Tuning a minibinder against a CREG-like beta-barrel protein

The target, a CREG-like beta-barrel domain-containing protein from Zetaproteobacteria (possibly one domain of it): MRESDAEQIRLLCGHHRCGFLSTTGEFGPESSMVPFAMDGGGVPLLHLSGIARHSRNLAADARAGLMICTAEQAGSSVLALPRLSLQGVVEPVSDAALAAGRAAYLQRMPDAAPLFDFPDFRLYALQLQRVYWIAGFGSARELSLQGWHRMWSTGS

The starting design, an 88-residue minibinder: MILKEVEVEVIDDGEKVKIKIVLKRVSDEELELEGYIDGELELVVEFKLEPKTEKLLKQFMEVFKEHAEANQENQIILLYLFFASLAD

Co-folded model of the target and the binder:
């Protein structure tokens, strides 16, 4: 009864507003939990304070990963959890794209609206380089970037 | 050692609430930002002691105070979001 990976991925990203961000710190990889929202092209948007450790890490090395995972339930195997591993480069959203990015982010995170008035908060995009989809046991593959962006435009 | 303190009273959801934010140097290597609601310590985030971090935290504290004075509602939620966004 599997429809398509695209439907499962859209449900995962629509059901979760938090992801696990990996960045490169002074002493190696670091993890943090961040709110995110997908824009209309399937690009993760992050609204980060410049003071946060992950923001300082990104200023030194813009490469990042973002893991989005189904919530664990008691009695279920954790290795069967559908999950998405996104990898790429974190960049500020351009001035030309900022209004649309803000709108997409605030649709998912409306309580964050006042943070856009704070001078050190910036909206970032994770410009994707690799996408890994794990649908469950024995089901893991890299998706093409072209296929990824196409699935977001057809699903909207 | 307290490096900066801001305090504001707001009316949030019909209730008078006092919010206080304190920046402390807690050791030779650490800063601590504390958030108080009605005198009770509710929020704490620790940072490495760096001049850039100290300056930005002081700036954020002033911006929060000005925003709260101008807006009143939902400032407790904003305080929590502010501290959560600084963690990590």

On the target, the site centers on Ile51 and the stretch from Pro114 to Phe121, which is largely hydrophobic but includes Asp117 and Asp120. Around it lie Ser32, Met33, Ser49, Arg53, His54, Arg56 and Asp111. The binder meets this surface mainly with its two helices.

The structures and binding effects here may be plausible, but all are computed and none is measured. Each step makes one substitution in the binder and is compared with the reference, the best design up to that point.

1. If I had to sum up the prediction for D88N in a word, it'd be neutral. The binder's last residue, Asp88, rests on the target's Ser32 and makes backbone hydrogen bonds with Arg53 and His54. Asn88 gives these up and leans on Arg53 instead, which suggests the tail can shift at little cost. The reference keeps Asp88.

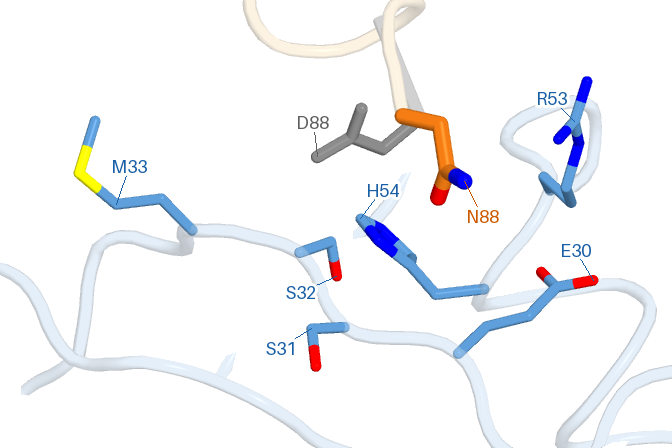
D88N near the target's Ser32, Arg53 and His54, with the old side chain in gray, the new one in orange and target residues in blue. Here and below, any dashes link polar atoms that lie close in one sampled model; only those that persist from model to model count as bonds in the text.

2. The L78M change hurts predicted binding. Leu78, on the binder's second helix, lies against the target's Pro114 and Leu115. With methionine, the complex can't be modelled reliably, so there are no new contacts to read. The compact, branched shape of leucine may matter here, and it stays.

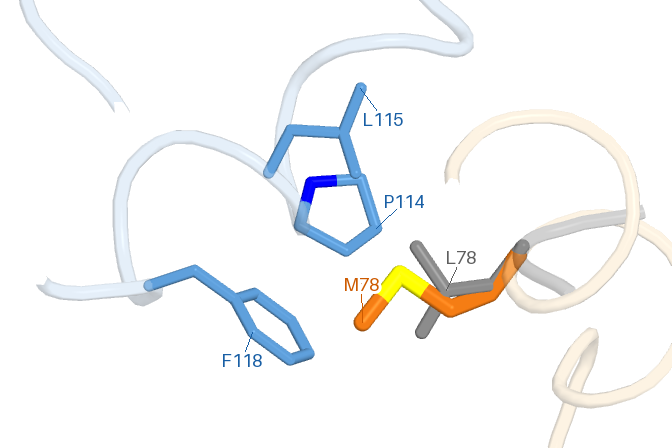
L78M beside the target's Pro114, Leu115 and Phe118.

3. The F82Y form of the binder is predicted to grip the target far more tightly. Phe82, also on the second helix, touches only the target's Phe118. Tyr82 keeps that contact, reaches Leu115, Asp120 and Phe121, and hydrogen-bonds to Asp120. Meanwhile the binder's Ile77 and Leu81 leave the target's Asp111, with Leu81 moving to Leu115. Tyrosine seems well matched to this spot, offering a ring to the hydrophobic residues and a hydroxyl to the carboxylate among them. This becomes the reference.

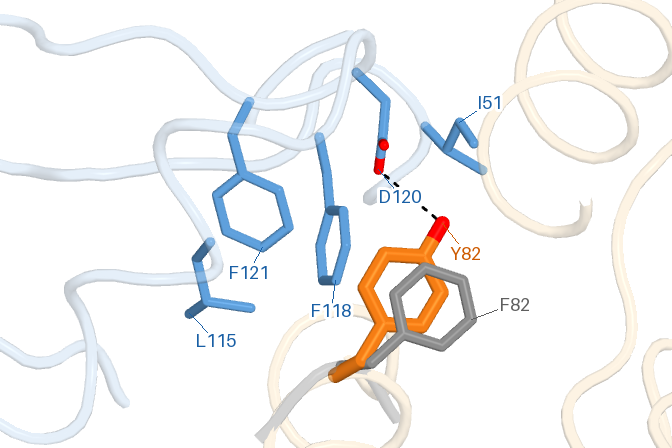
F82Y among the target's Leu115, Phe118, Asp120 and Phe121.

4. I'd call E15K neutral for predicted binding. The position is on the binder's second strand, and neither glutamate nor lysine makes a lasting contact with the target. That distance probably explains why even a charge reversal goes unnoticed. Glu15 remains.

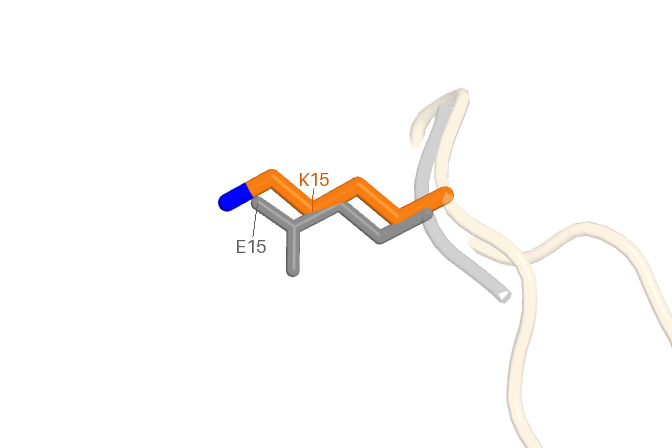
E15K, with no target residue close enough to be drawn.

5. In a word, the computed result for K48R is neutral. Lys48, on the binder's fourth strand, sits near the target's Arg56, one positive charge beside another. Arg48 forms a salt bridge with the target's Glu26 instead. That looks like a good trade, but charge pairs at the edge of an interface often add little because water competes for them. The reference keeps Lys48.

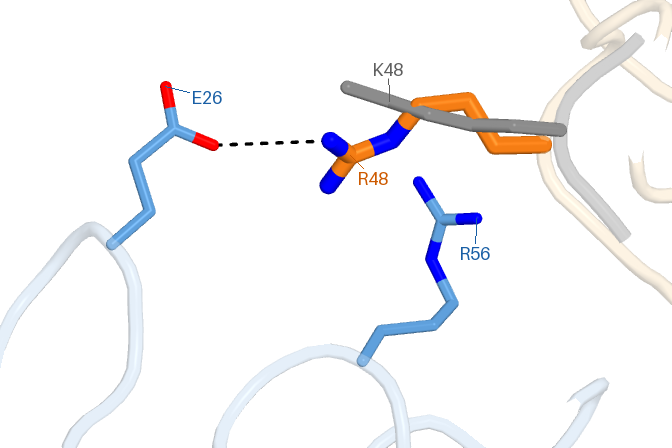
K48R with the target's Glu26 and Arg56.

6. The F60L change badly hurts predicted binding. Phe60, on the binder's first helix, lies against the target's Phe118. Leu60 touches more residues, from Phe118 through Phe121, but the binder's Tyr82 loses both its hydrogen bond to Asp120 and its contact with Leu115. My reading is that the phenylalanine ring supports a fit that also serves its neighbors, and wider contact can't make up for losing it. Phe60 stays.

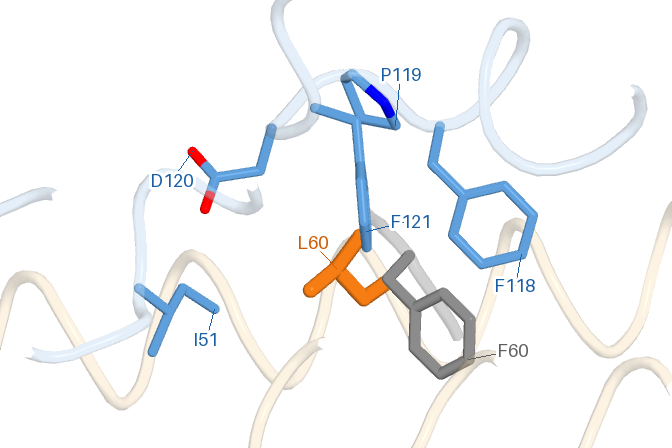
F60L next to the target's Phe118, Pro119, Asp120 and Phe121.

7. The Y82T form is expected to hold the target less tightly. Where the binder's Tyr82 spans the target's Leu115, Phe118, Asp120 and Phe121, Thr82 reaches only Phe118, and the hydrogen bond to Asp120 disappears. Threonine has a hydroxyl too, but apparently on too short a side chain to do the same job. Tyrosine is retained.

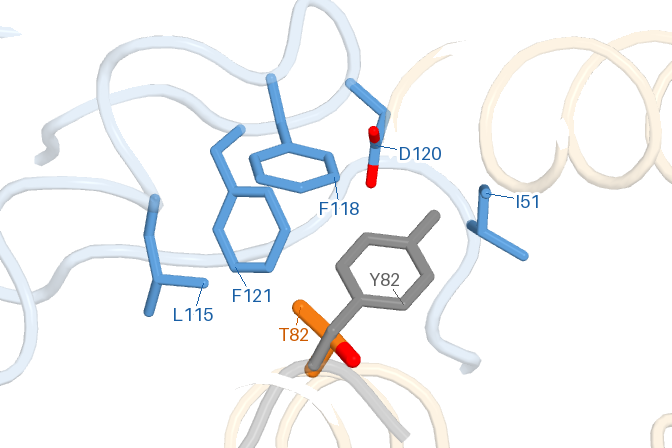
Y82T facing the target's Leu115, Phe118, Asp120 and Phe121.

8. Going by the prediction, I'd call L56T neutral for binding the target. Leu56, on the binder's first helix, touches the target's Ile51 and Asp120, and the smaller, more polar threonine touches the same pair. The position seems undemanding, and the reference keeps leucine.

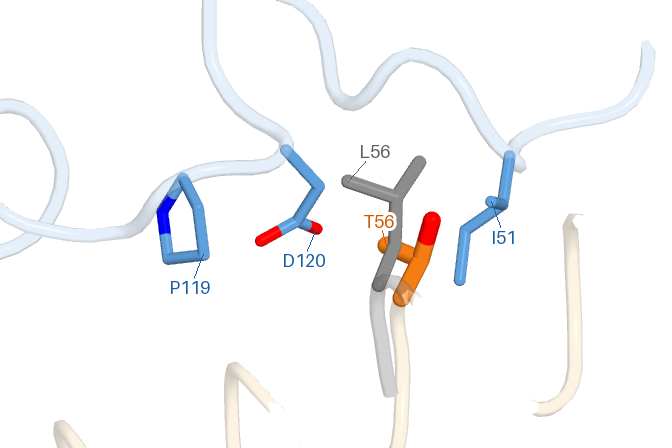
L56T near the target's Ile51, Pro119 and Asp120.

9. My one word for the predicted effect of L86N would be better. Leu86, near the end of the binder's second helix, rests on the target's Ile51. Asn86 hydrogen-bonds to the target's Ser49 instead. The binder's Thr53 picks up Ile51 and its Leu56 gains Pro119, although Tyr82 slips off Leu115. An amide plausibly suits this polar edge, especially with other residues covering Ile51. The substitution joins F82Y in the reference.

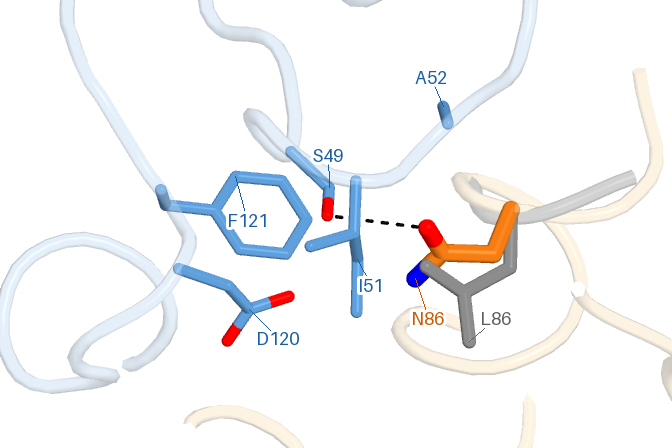
L86N alongside the target's Ser49 and Ile51.

10. The F60E change is computed to hurt binding. The binder's Phe60 now lies on the target's Phe118 and Pro119. Glu60 keeps both contacts and hydrogen-bonds to the backbone of Asp120, but it also brings a negative charge close to that acidic side chain. The binder's Leu56 and Gln59 lose Pro119, and Leu78 loses Phe118. Repulsion may contribute, though the missing ring is what this shares with F60L. Phe60 is kept.

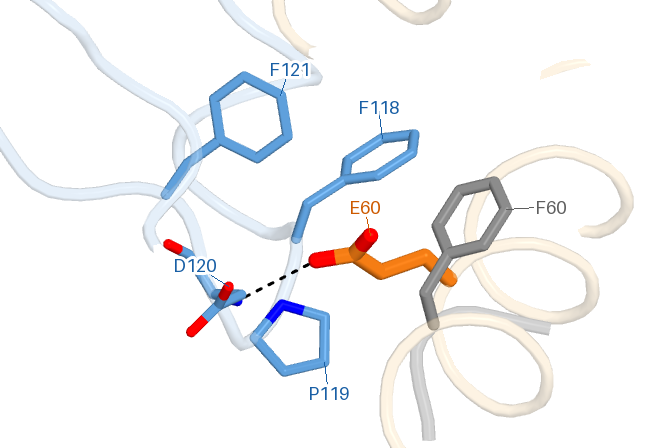
F60E by the target's Phe118, Pro119 and Asp120.

11. The L78K form of the binder has a much weaker predicted grip on the target. In the reference, Leu78 nestles among the target's Pro114, Leu115 and Phe118, whereas Lys78 touches only Pro114. A charged tip is a poor match for such a greasy patch. Since uncharged methionine also falls short, shape probably counts along with hydrophobicity, and Leu78 stays.

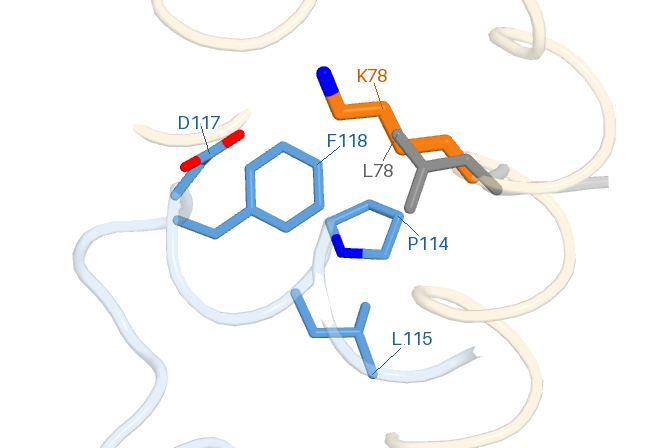
L78K with the target's Pro114, Leu115 and Phe118.

12. I'd call F60K a heavy loser for predicted binding. Lys60 forms a salt bridge with the target's Asp120 but abandons Phe118 and Pro119, where phenylalanine sits. The binder's Leu56 and Gln59 come off Pro119 too. With leucine, glutamate and now a complementary charge all faring worse, the aromatic ring looks like the important feature. The reference keeps it.

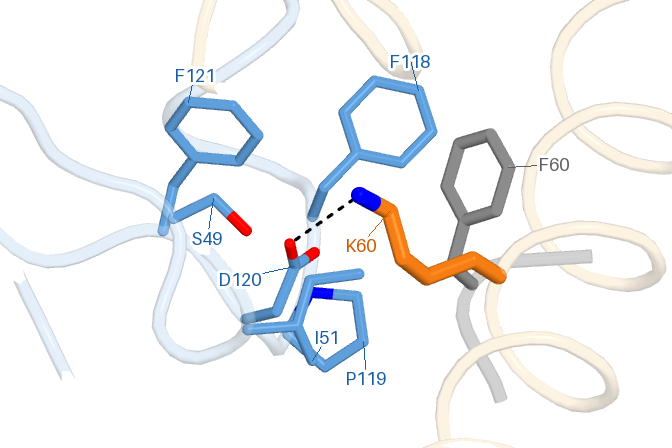
F60K near the target's Phe118, Pro119 and Asp120.

13. Summed up in a word, the forecast for I77T is better. At this point Ile77, on the binder's second helix, has no persistent contact with the target, and neither does Thr77. Nothing changes elsewhere in the interface, so the contacts don't explain the gain. Thr77 is carried into the reference.

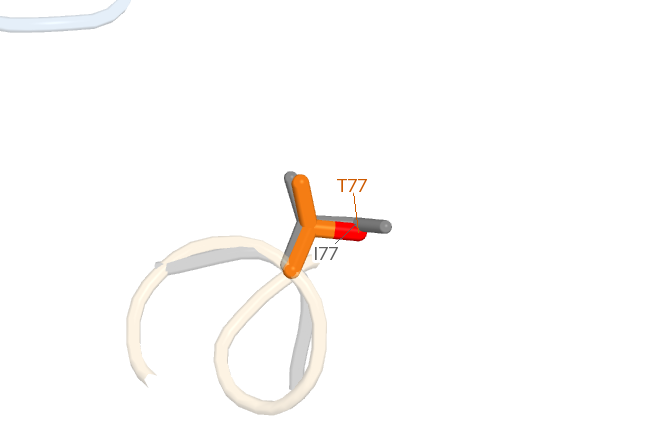
I77T, with no target residue near enough to appear.

14. The F64P change sharply hurts predicted binding. Phe64 sits within the binder's first helix and touches the target's Phe118. The proline variant yields no trustworthy model of the complex. Proline removes the aromatic ring and lacks the backbone NH that a helix relies on, so either lost packing or a distorted helix could be responsible. Phe64 remains.

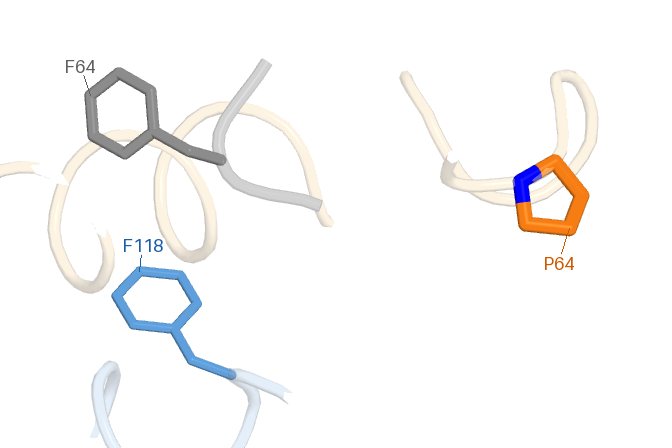
F64P beside the target's Phe118, with the variant laid onto the earlier design's pose.

15. The H67L form is modelled as gripping the target less tightly. His67, farther along the binder's first helix, rests on the target's Pro114, while Leu67 contacts Phe118 instead. The binder's Phe60 also loses Pro119, and Leu81 moves from Leu115 to Asp111. Histidine's flat ring may suit the proline better, and extra hydrophobicity doesn't seem to compensate. His67 stays.

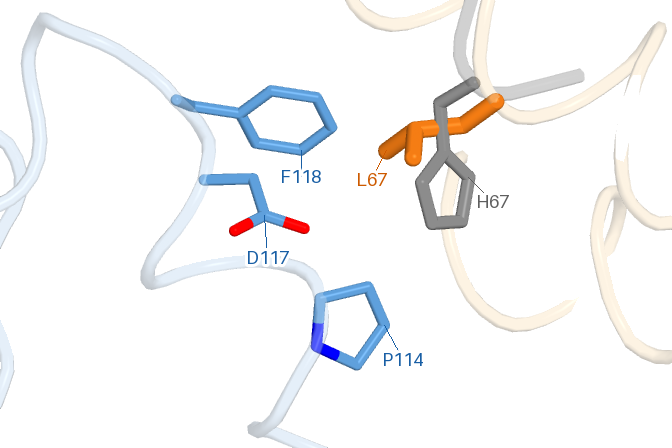
H67L with the target's Pro114, Asp117 and Phe118.

16. I'd call L56M neutral for expected binding. The binder's Met56 touches the target's Ile51, Pro119 and Asp120, just as Leu56 does, although the binder's Phe64 drifts off Phe118. Together with the threonine result, this suggests that position 56 accepts side chains of quite different sizes. The reference is unchanged.

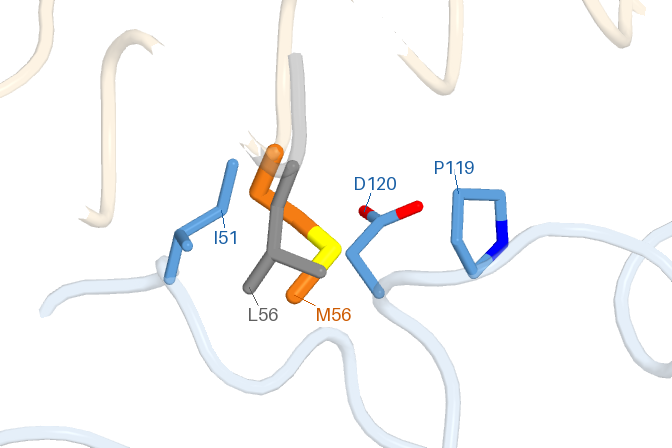
L56M next to the target's Ile51, Pro119 and Asp120.

17. If I had to sum up the prediction for Y82F, it'd be much worse. The binder's Phe82 still touches the target's Phe118, Asp120 and Phe121, but can't hydrogen-bond to Asp120. The binder's Phe60 loses Pro119, and Leu81 trades Leu115 for Asp111. Only a hydroxyl separates the two side chains, so this reversal of step 3 is good evidence that the hydrogen bond helps set the fit. Tyr82 is kept.

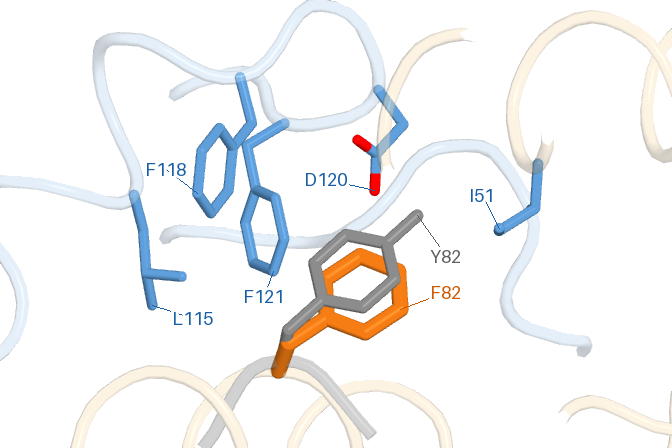
Y82F among the target's Phe118, Asp120 and Phe121.

18. The E50D change is neutral for predicted binding. Glu50, in a binder loop, only grazes the target's Arg56, whereas Asp50 forms a salt bridge with it. The binder's Lys48 also pairs with the target's Glu26 and its Thr53 hydrogen-bonds to Arg56, while Phe64 loses Phe118. As in step 5, new polar contacts at the rim seem to bring little net benefit. Glu50 stays.

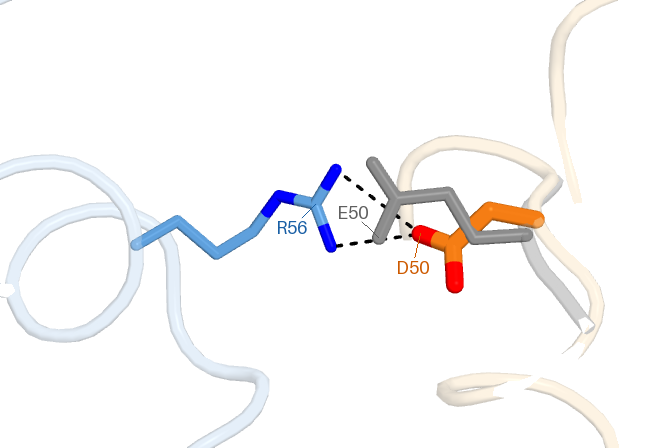
E50D beside the target's Arg56.

The best design overall carries F82Y, L86N and I77T. Its interface is modelled with confidence, and it is predicted to bind far better than the starting design.

Its sequence is: MILKEVEVEVIDDGEKVKIKIVLKRVSDEELELEGYIDGELELVVEFKLEPKTEKLLKQFMEVFKEHAEANQENQITLLYLYFASNAD

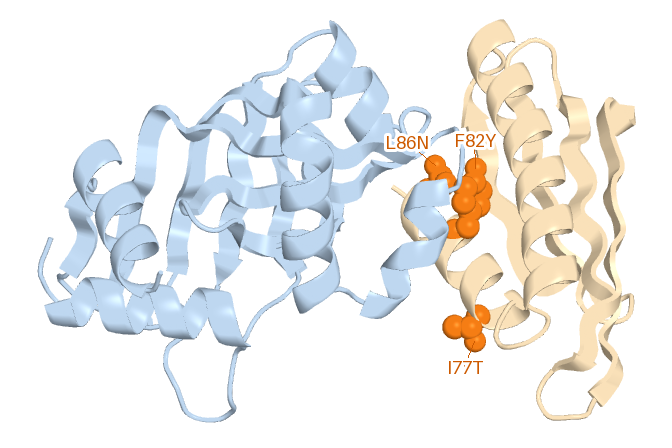
The whole final complex, with the target in pale blue, the binder in pale orange and the side chains that differ from the start as orange spheres.

So what does this target want? The predictions favor a close hydrophobic fit around its Phe118, with well-placed hydrogen bonds alongside. On the binder, that means tyrosine at 82, long enough to reach the target's Asp120 and able to hydrogen-bond to it. It also means an aromatic ring at 60 over Phe118 and Pro119, and leucine at 78 against Pro114, Leu115 and Phe118. His67 is preferred to leucine beside Pro114, and Phe64 is worth keeping, though only proline is tested against it. Asparagine at 86 is favored for meeting the target's Ser49, and threonine at 77 for reasons the contacts leave open.

The binder's positions 15, 48, 50, 56 and 88 tolerate the substitutions tried, and new salt bridges at the rim bring no predicted gain. The predictions argue against putting a charge at 60 or 78, replacing their side chains with merely similar hydrophobic ones, placing proline at 64 in the first helix, or giving up either the reach or the hydroxyl of Tyr82.